# Designing a minibinder for a Solimonas DUF3718 protein

The target is a DUF3718 domain-containing protein from Solimonas.

Target sequence: MRYLLALAAIAACPAYADTPSTSVSPQHLQQAATLAGDYRQCLQDTLGDRYINVGSRDPLQLAAEVEKSCETRLTPVNQYLSTMGYTQPVVTQTVVELKAMADGAAIAYVHRMPRYRF

Starting binder: MSEEEKELLEELKEVFLEVVEEQGRGNPLPAFIRVFEYLEEKGLSELFTEEMWEKFLDAVIDYFEEKE

Structure prediction before any mutation:
Amino acid sequence: MRYLLALAAIAACPAYADTPSTSVSPQHLQQAATLAGDYRQCLQDTLGDRYINVGSRDPLQLAAEVEKSCETRLTPVNQYLSTMGYTQPVVTQTVVELKAMADGAAIAYVHRMPRYRF
Amino acid sequence: MSEEEKELLEELKEVFLEVVEEQGRGNPLPAFIRVFEYLEEKGLSELFTEEMWEKFLDAVIDYFEEKE
């Protein structure tokens, strides 16, 4: 009897199908990425002004200052995906990915475009 | 990709992840800043071509797509 219950519990453990689907449709992802463009542009502008003085600043402190200026530009991305009906875990994961892409693109842009700053 | 470029890519991934895990905030911006500072400190900026950047960014996005 105990072994049957244990086997049934193991078989019922497809409750791990709680693992959420993280896919956002290509059309919704494209629109979300377009909305994230405002955040990326804010980063590029703000980092451009401050990158000249990076040698005197801790990366964590610099990031915190830039994020304070720009992070609200991600709110429309979150709102859009939520309005489309995605669950909060999916929305959060998608925004994290879009933010990572924007963060990296902005840093690469500022670093690899020296005439942009001088 | 050359062996030197593969070693650099792995090294940069380690630098990036060290910052992300230490901060525990899920904010990669300081990690990206640190990677570029690391390249300058080591004199490796010339090896970090546009192709290397694209591969590095792909690896970062793959990291964030994975679930616990």

The structures are generated by a model, and every effect on binding is predicted from them rather than measured.

## Binder helices facing target E97 to I107

What does E65L do in the binder's third helix?

Result: The modelled interface is essentially unchanged, so the starting design stays. Leucine replaces a like-charge pairing with packing against target E97. However, binder L29 and F64 lose backbone hydrogen bonds to target D103 and Q93, which may cancel any benefit.

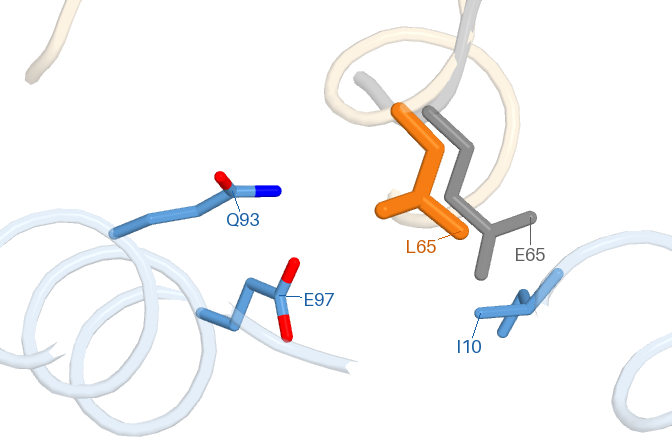
E65L near target Q93 and E97, with the old binder overlaid on the new pose (old side chain gray, new orange, target blue). Each close-up shows one of several predicted models, with close polar atoms joined by dashes; the discussion ignores those that don't recur across predictions.

How does F32W fare in the second helix?

Result: It makes little difference and is not kept. Tryptophan preserves phenylalanine's packing against target D103, G104 and I107, and adds a hydrogen bond to the target's A100 backbone without a clear predicted gain.

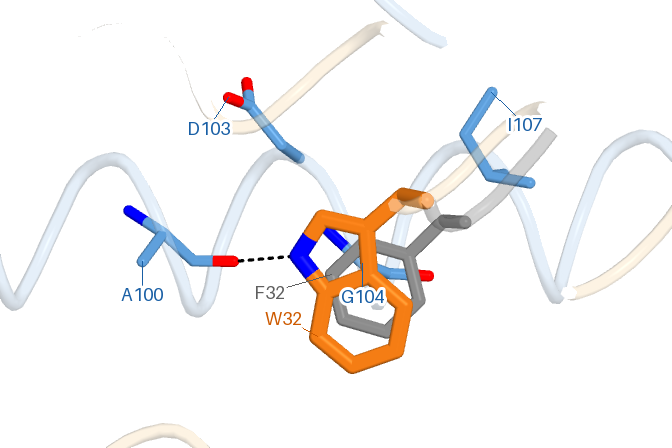
F32W beside target A100, D103, G104 and I107.

What about F32H at the same position?

Result: The modelled interface deteriorates, and F32 stays. This design cannot be placed reliably on the target, so its contacts are unknown. Smaller and more polar than phenylalanine or tryptophan, histidine may cover target G104 and I107 less well.

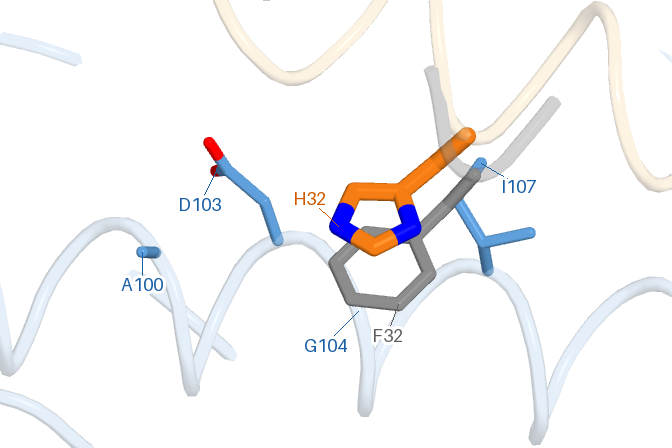
F32H with target A100, D103, G104 and I107.

## The binder's loop and neighbouring helices

What happens with N27S, in the loop before the second helix?

Result: The modelled interface improves greatly, making this the best design so far. Asparagine rests against target E67 and hydrogen-bonds to target K99, whereas serine hydrogen-bonds to both. The binder shifts and gains contacts with target P59, E97 and H111, suggesting that the shorter side chain lets it settle better.

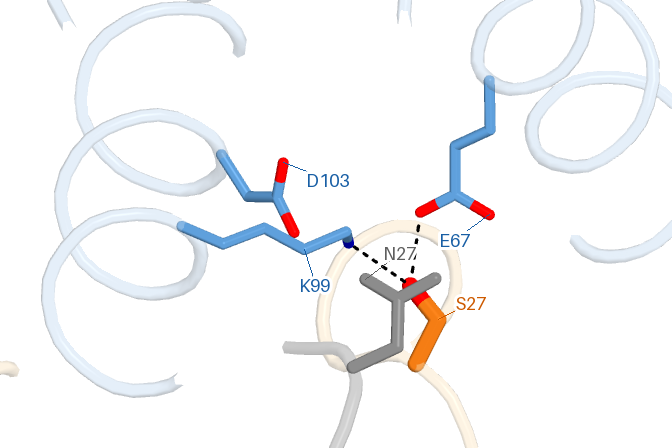
N27S near target E67, K99 and D103.

With S27 in place, what does P30I do early in the second helix?

Result: The modelled interface deteriorates, so P30 remains. Both side chains touch target P59, L60 and A63, but binder S27 loses its hydrogen bond to target K99. Proline's rigid ring may help position the adjoining loop.

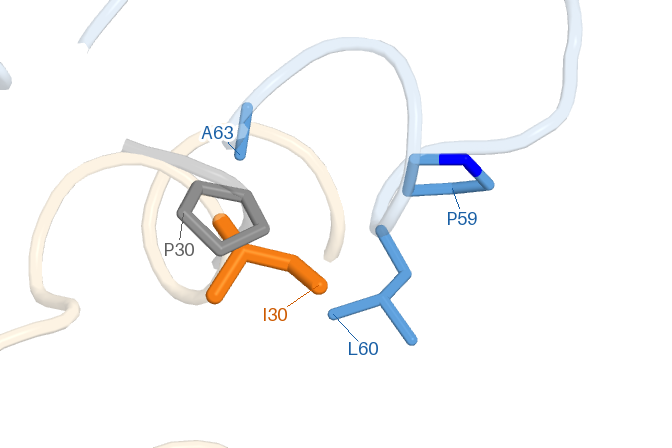
P30I beside target P59, L60 and A63.

How does the third helix respond to L57V?

Result: Valine is dropped because the modelled interface deteriorates. Leucine lies against target M101, while valine meets target G104 in a shifted pose. Binder F36 and E40 lose contacts with target M113 and H111, so the cost may lie in that rearrangement.

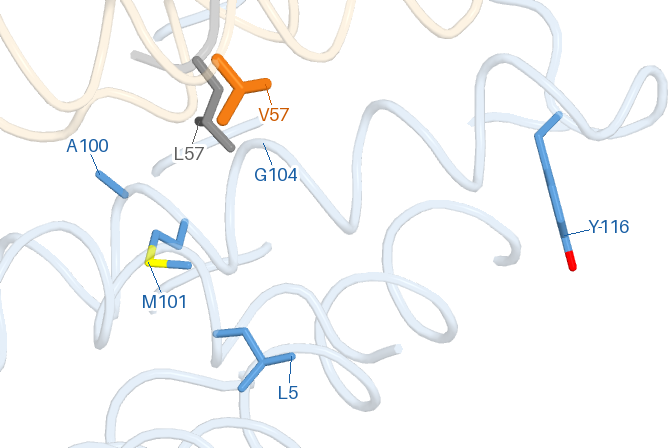
L57V near target A100, M101 and G104.

What follows from the charge reversal E65R?

Result: The modelled interface improves, and R65 joins S27 in the best design so far. Glutamate puts a negative charge beside the equally negative target E97. Arginine keeps the packing there and forms a salt bridge, an attraction that probably explains why it helps where leucine does not.

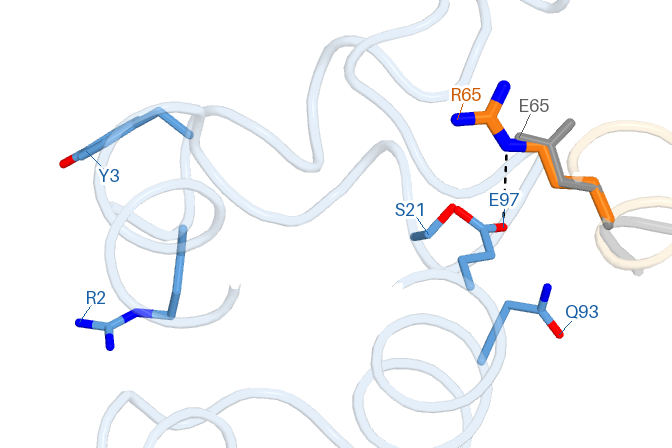
E65R near target S21, Q93 and E97.

What does P28S do at the start of the second helix?

Result: The modelled interface deteriorates, and proline is retained. Proline sits against target A100 and D103. Serine still touches A100 and hydrogen-bonds to target K99 and D103, but the binder moves and its S27 loses the bonds to target E67 and K99, apparently a poor exchange.

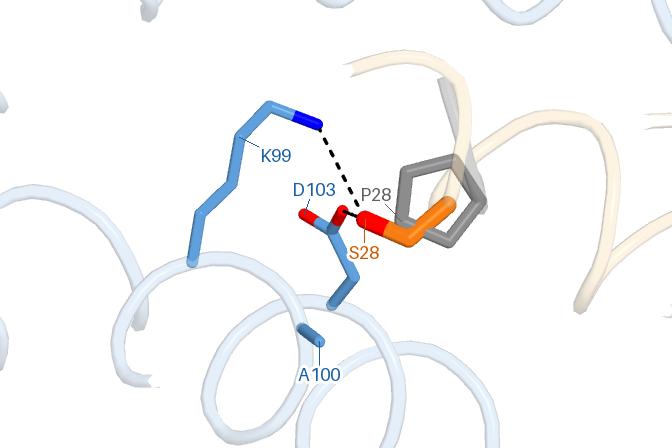
P28S beside target K99, A100 and D103.

How do P28R, E37D, L39E and F48V fare together?

Result: The modelled interface deteriorates sharply, and none is kept. R28 trades proline's packing for a salt bridge with target E67, while binder S27 changes partners in a shifted pose. In a binder loop, V48 loses phenylalanine's contact with target M113. In the second helix, D37 gives up only faint contacts, and position 39 has no steady contact before or after. No single substitution can be blamed.

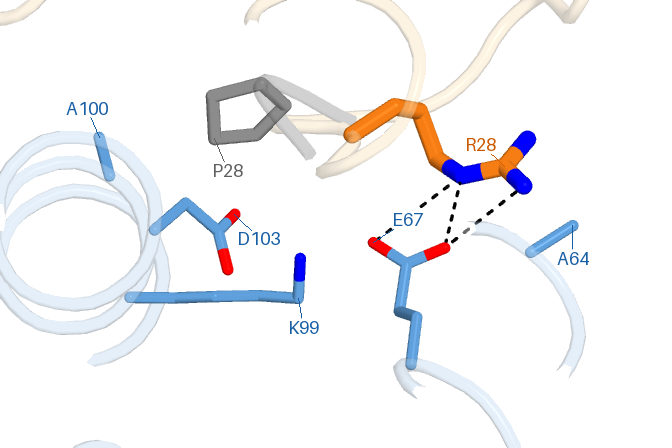
P28R near target E67, K99, A100 and D103.

And the combination of P28W, F32T, F36V and L57Y?

Result: There is a large deterioration in the modelled interface, and the set is discarded. With no reliable pose, the new contacts cannot explain it. Binder F32 and F36 normally cover a patch including target G104, I107, A108 and H111, so shrinking both is a plausible cause, though the bulkier residues at 28 and 57 could also matter.

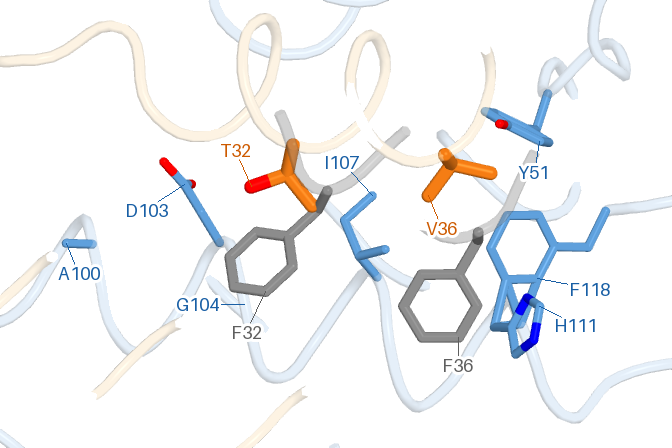
F36V and F32T with target D103, G104, I107 and H111.

## Around target E67, K99 and E97

What comes of combining Q23Y, S27E, S45F and F64I?

Result: The modelled interface improves, and all four enter the best design so far. In the binder's first helix, Y23 keeps glutamine's contact with target L60 and also reaches target A64. E27 replaces serine's hydrogen bonds with a salt bridge to target K99, despite lying near the target's acidic E67 and E71. F45 adds a loop contact with target M113. In the third helix, I64 keeps the backbone bond to target Q93 but loses phenylalanine's packing. The credit cannot be divided among them.

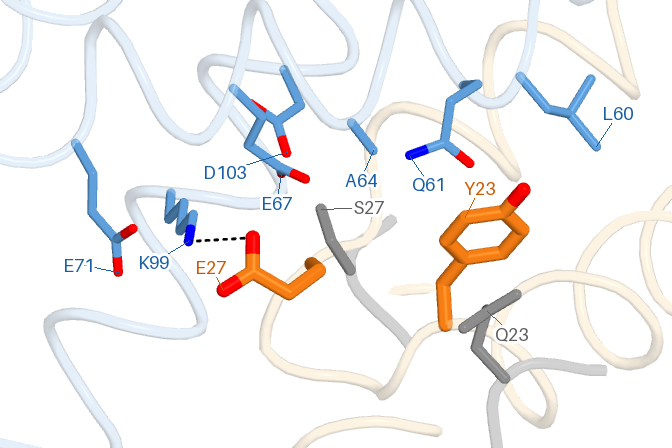
S27E and Q23Y near target L60, A64, E67, E71 and K99.

What if E27K then reverses that loop residue's charge?

Result: The modelled interface holds about level, so E27 stays. Lysine forms a salt bridge with target E71 but sits near the positive target K99. With both charges nearby, either residue seems to combine attraction with repulsion.

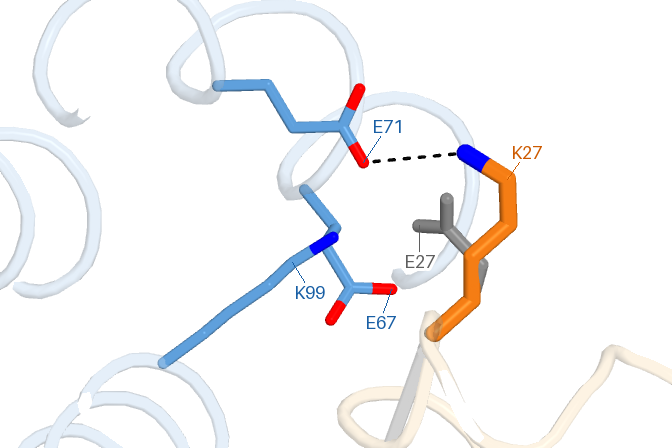
E27K among target E67, E71 and K99.

What does E68A do at the binder's C-terminus?

Result: There is no appreciable change, and E68 remains. Glutamate has no steady target contact, whereas alanine touches target Q93. Binder F48 meanwhile parts from target M113, perhaps offsetting that addition.

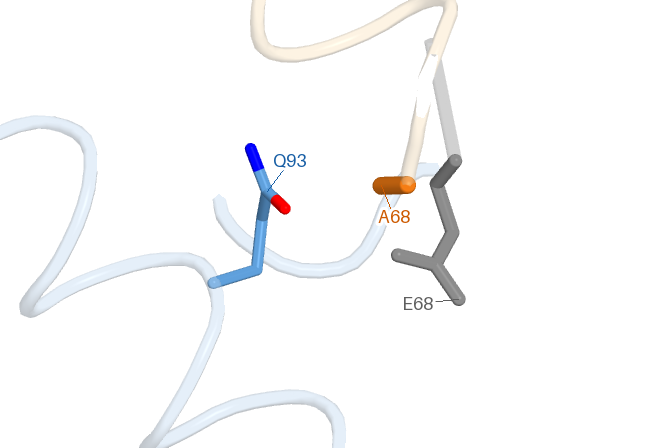
E68A beside target Q93.

How does I61T fare in the third helix?

Result: The modelled interface deteriorates, leaving I61 in place. Isoleucine lies against target E97 and M101, while threonine only grazes M101. The smaller, polar side chain is probably a poorer partner for hydrophobic methionine.

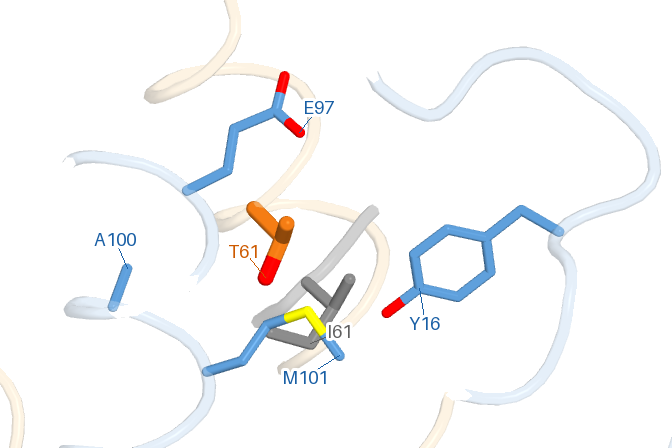
I61T near target E97, A100 and M101.

What happens when R65E restores the starting residue?

Result: The modelled interface deteriorates, so arginine stays. Glutamate hydrogen-bonds to target Q93, but binder I64 loses its own bond there, and the salt bridge with target E97 becomes a like-charge pairing again. This supports a predicted preference for positive charge here.

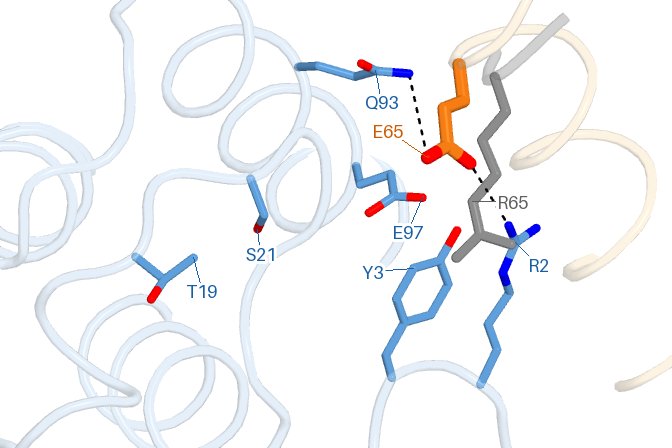
R65E near target T19, Q93 and E97.

## Packing along the target's helices

What is the effect of L29F in the second helix?

Result: The modelled interface deteriorates markedly, and L29 is kept. Leucine nestles among target A63, V66, E67, D103 and I107. Phenylalanine retains these neighbours and reaches target L43, but loses the backbone hydrogen bond to E67. Binder V19, Y23 and E27 also lose packing, suggesting that the ring is too bulky for this pocket.

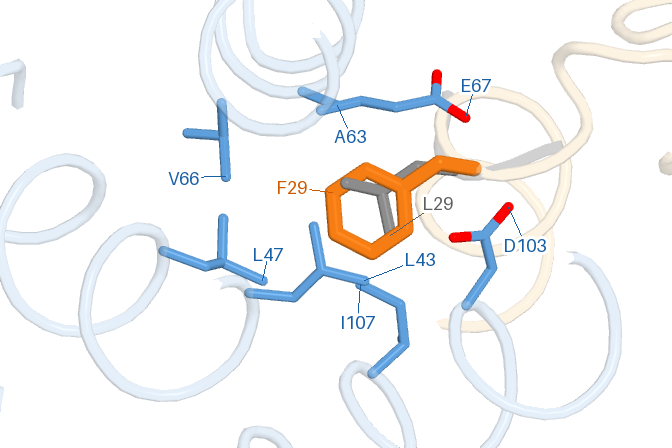
L29F among target L43, A63, V66, E67, D103 and I107.

How does W53F affect the third helix's contacts?

Result: The modelled interface improves, and F53 is carried forward. Tryptophan touches target G104, while phenylalanine touches both G104 and A108. The smaller ring may lie more snugly on the shallow surface these small target residues form.

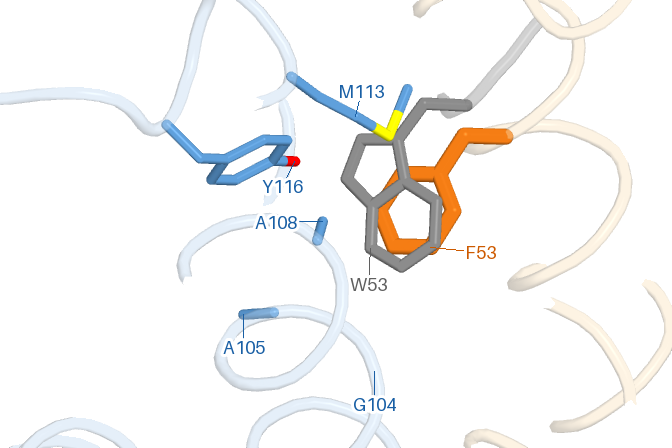
W53F near target G104, A105 and A108.

What does Y23L do in the first helix?

Result: The modelled interface deteriorates greatly, so Y23 stays. Tyrosine spans target L60 and A64, whereas leucine merely brushes L60. Backbone hydrogen bonds from binder G26 and L29 to target K99 and E67 also disappear, so the ring may help steady the nearby loop.

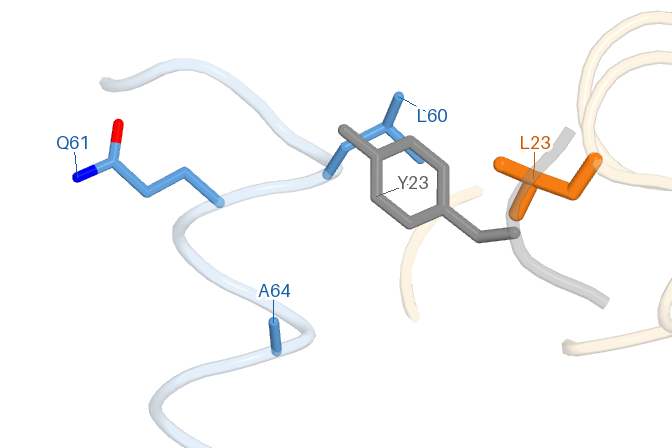
Y23L beside target L60, Q61 and A64.

## The whole interface

The best design overall carries Q23Y, N27E (by way of serine), S45F, W53F, F64I and E65R. Its interface is confidently predicted and, in the model, greatly improved over the start.

Final binder: MSEEEKELLEELKEVFLEVVEEYGRGEPLPAFIRVFEYLEEKGLFELFTEEMFEKFLDAVIDYIREKE

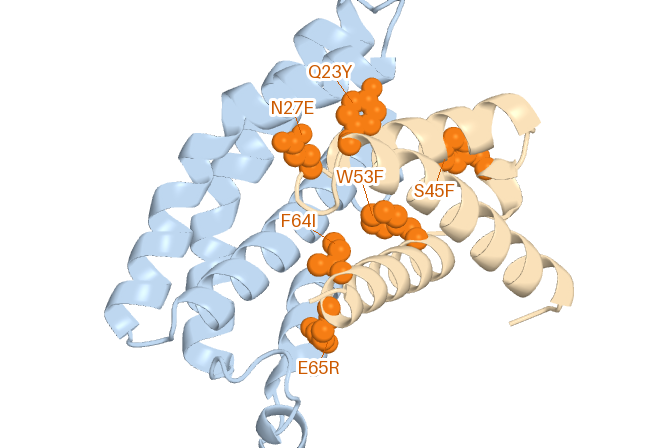
The final complex, with the target pale blue, the binder pale orange and side chains that differ from the start as orange spheres.

The predictions favor a hydrophobic core on the binder's second helix: leucine at 29 between target A63, V66 and I107, prolines on either side, and phenylalanine or tryptophan at 32. Binder I33 and F36 extend this face, though neither is tested alone. Around it, they favor tyrosine at 23 over target L60 and A64, phenylalanine at 53 over target G104 and A108, and leucine at 57 and isoleucine at 61 near target M101.

Among the binder's polar positions, 65 does best with arginine opposite target E97. At 27, serine is much preferred to asparagine, while glutamate and lysine perform alike in a later design.

The predictions argue against a bulky ring at 29, histidine at 32, shorter side chains at 23, 57 or 61, negative charge at 65, and replacing either proline. A new contact is of little predicted value when it costs the hydrogen bonds linking the binder's loop region to target E67 and K99.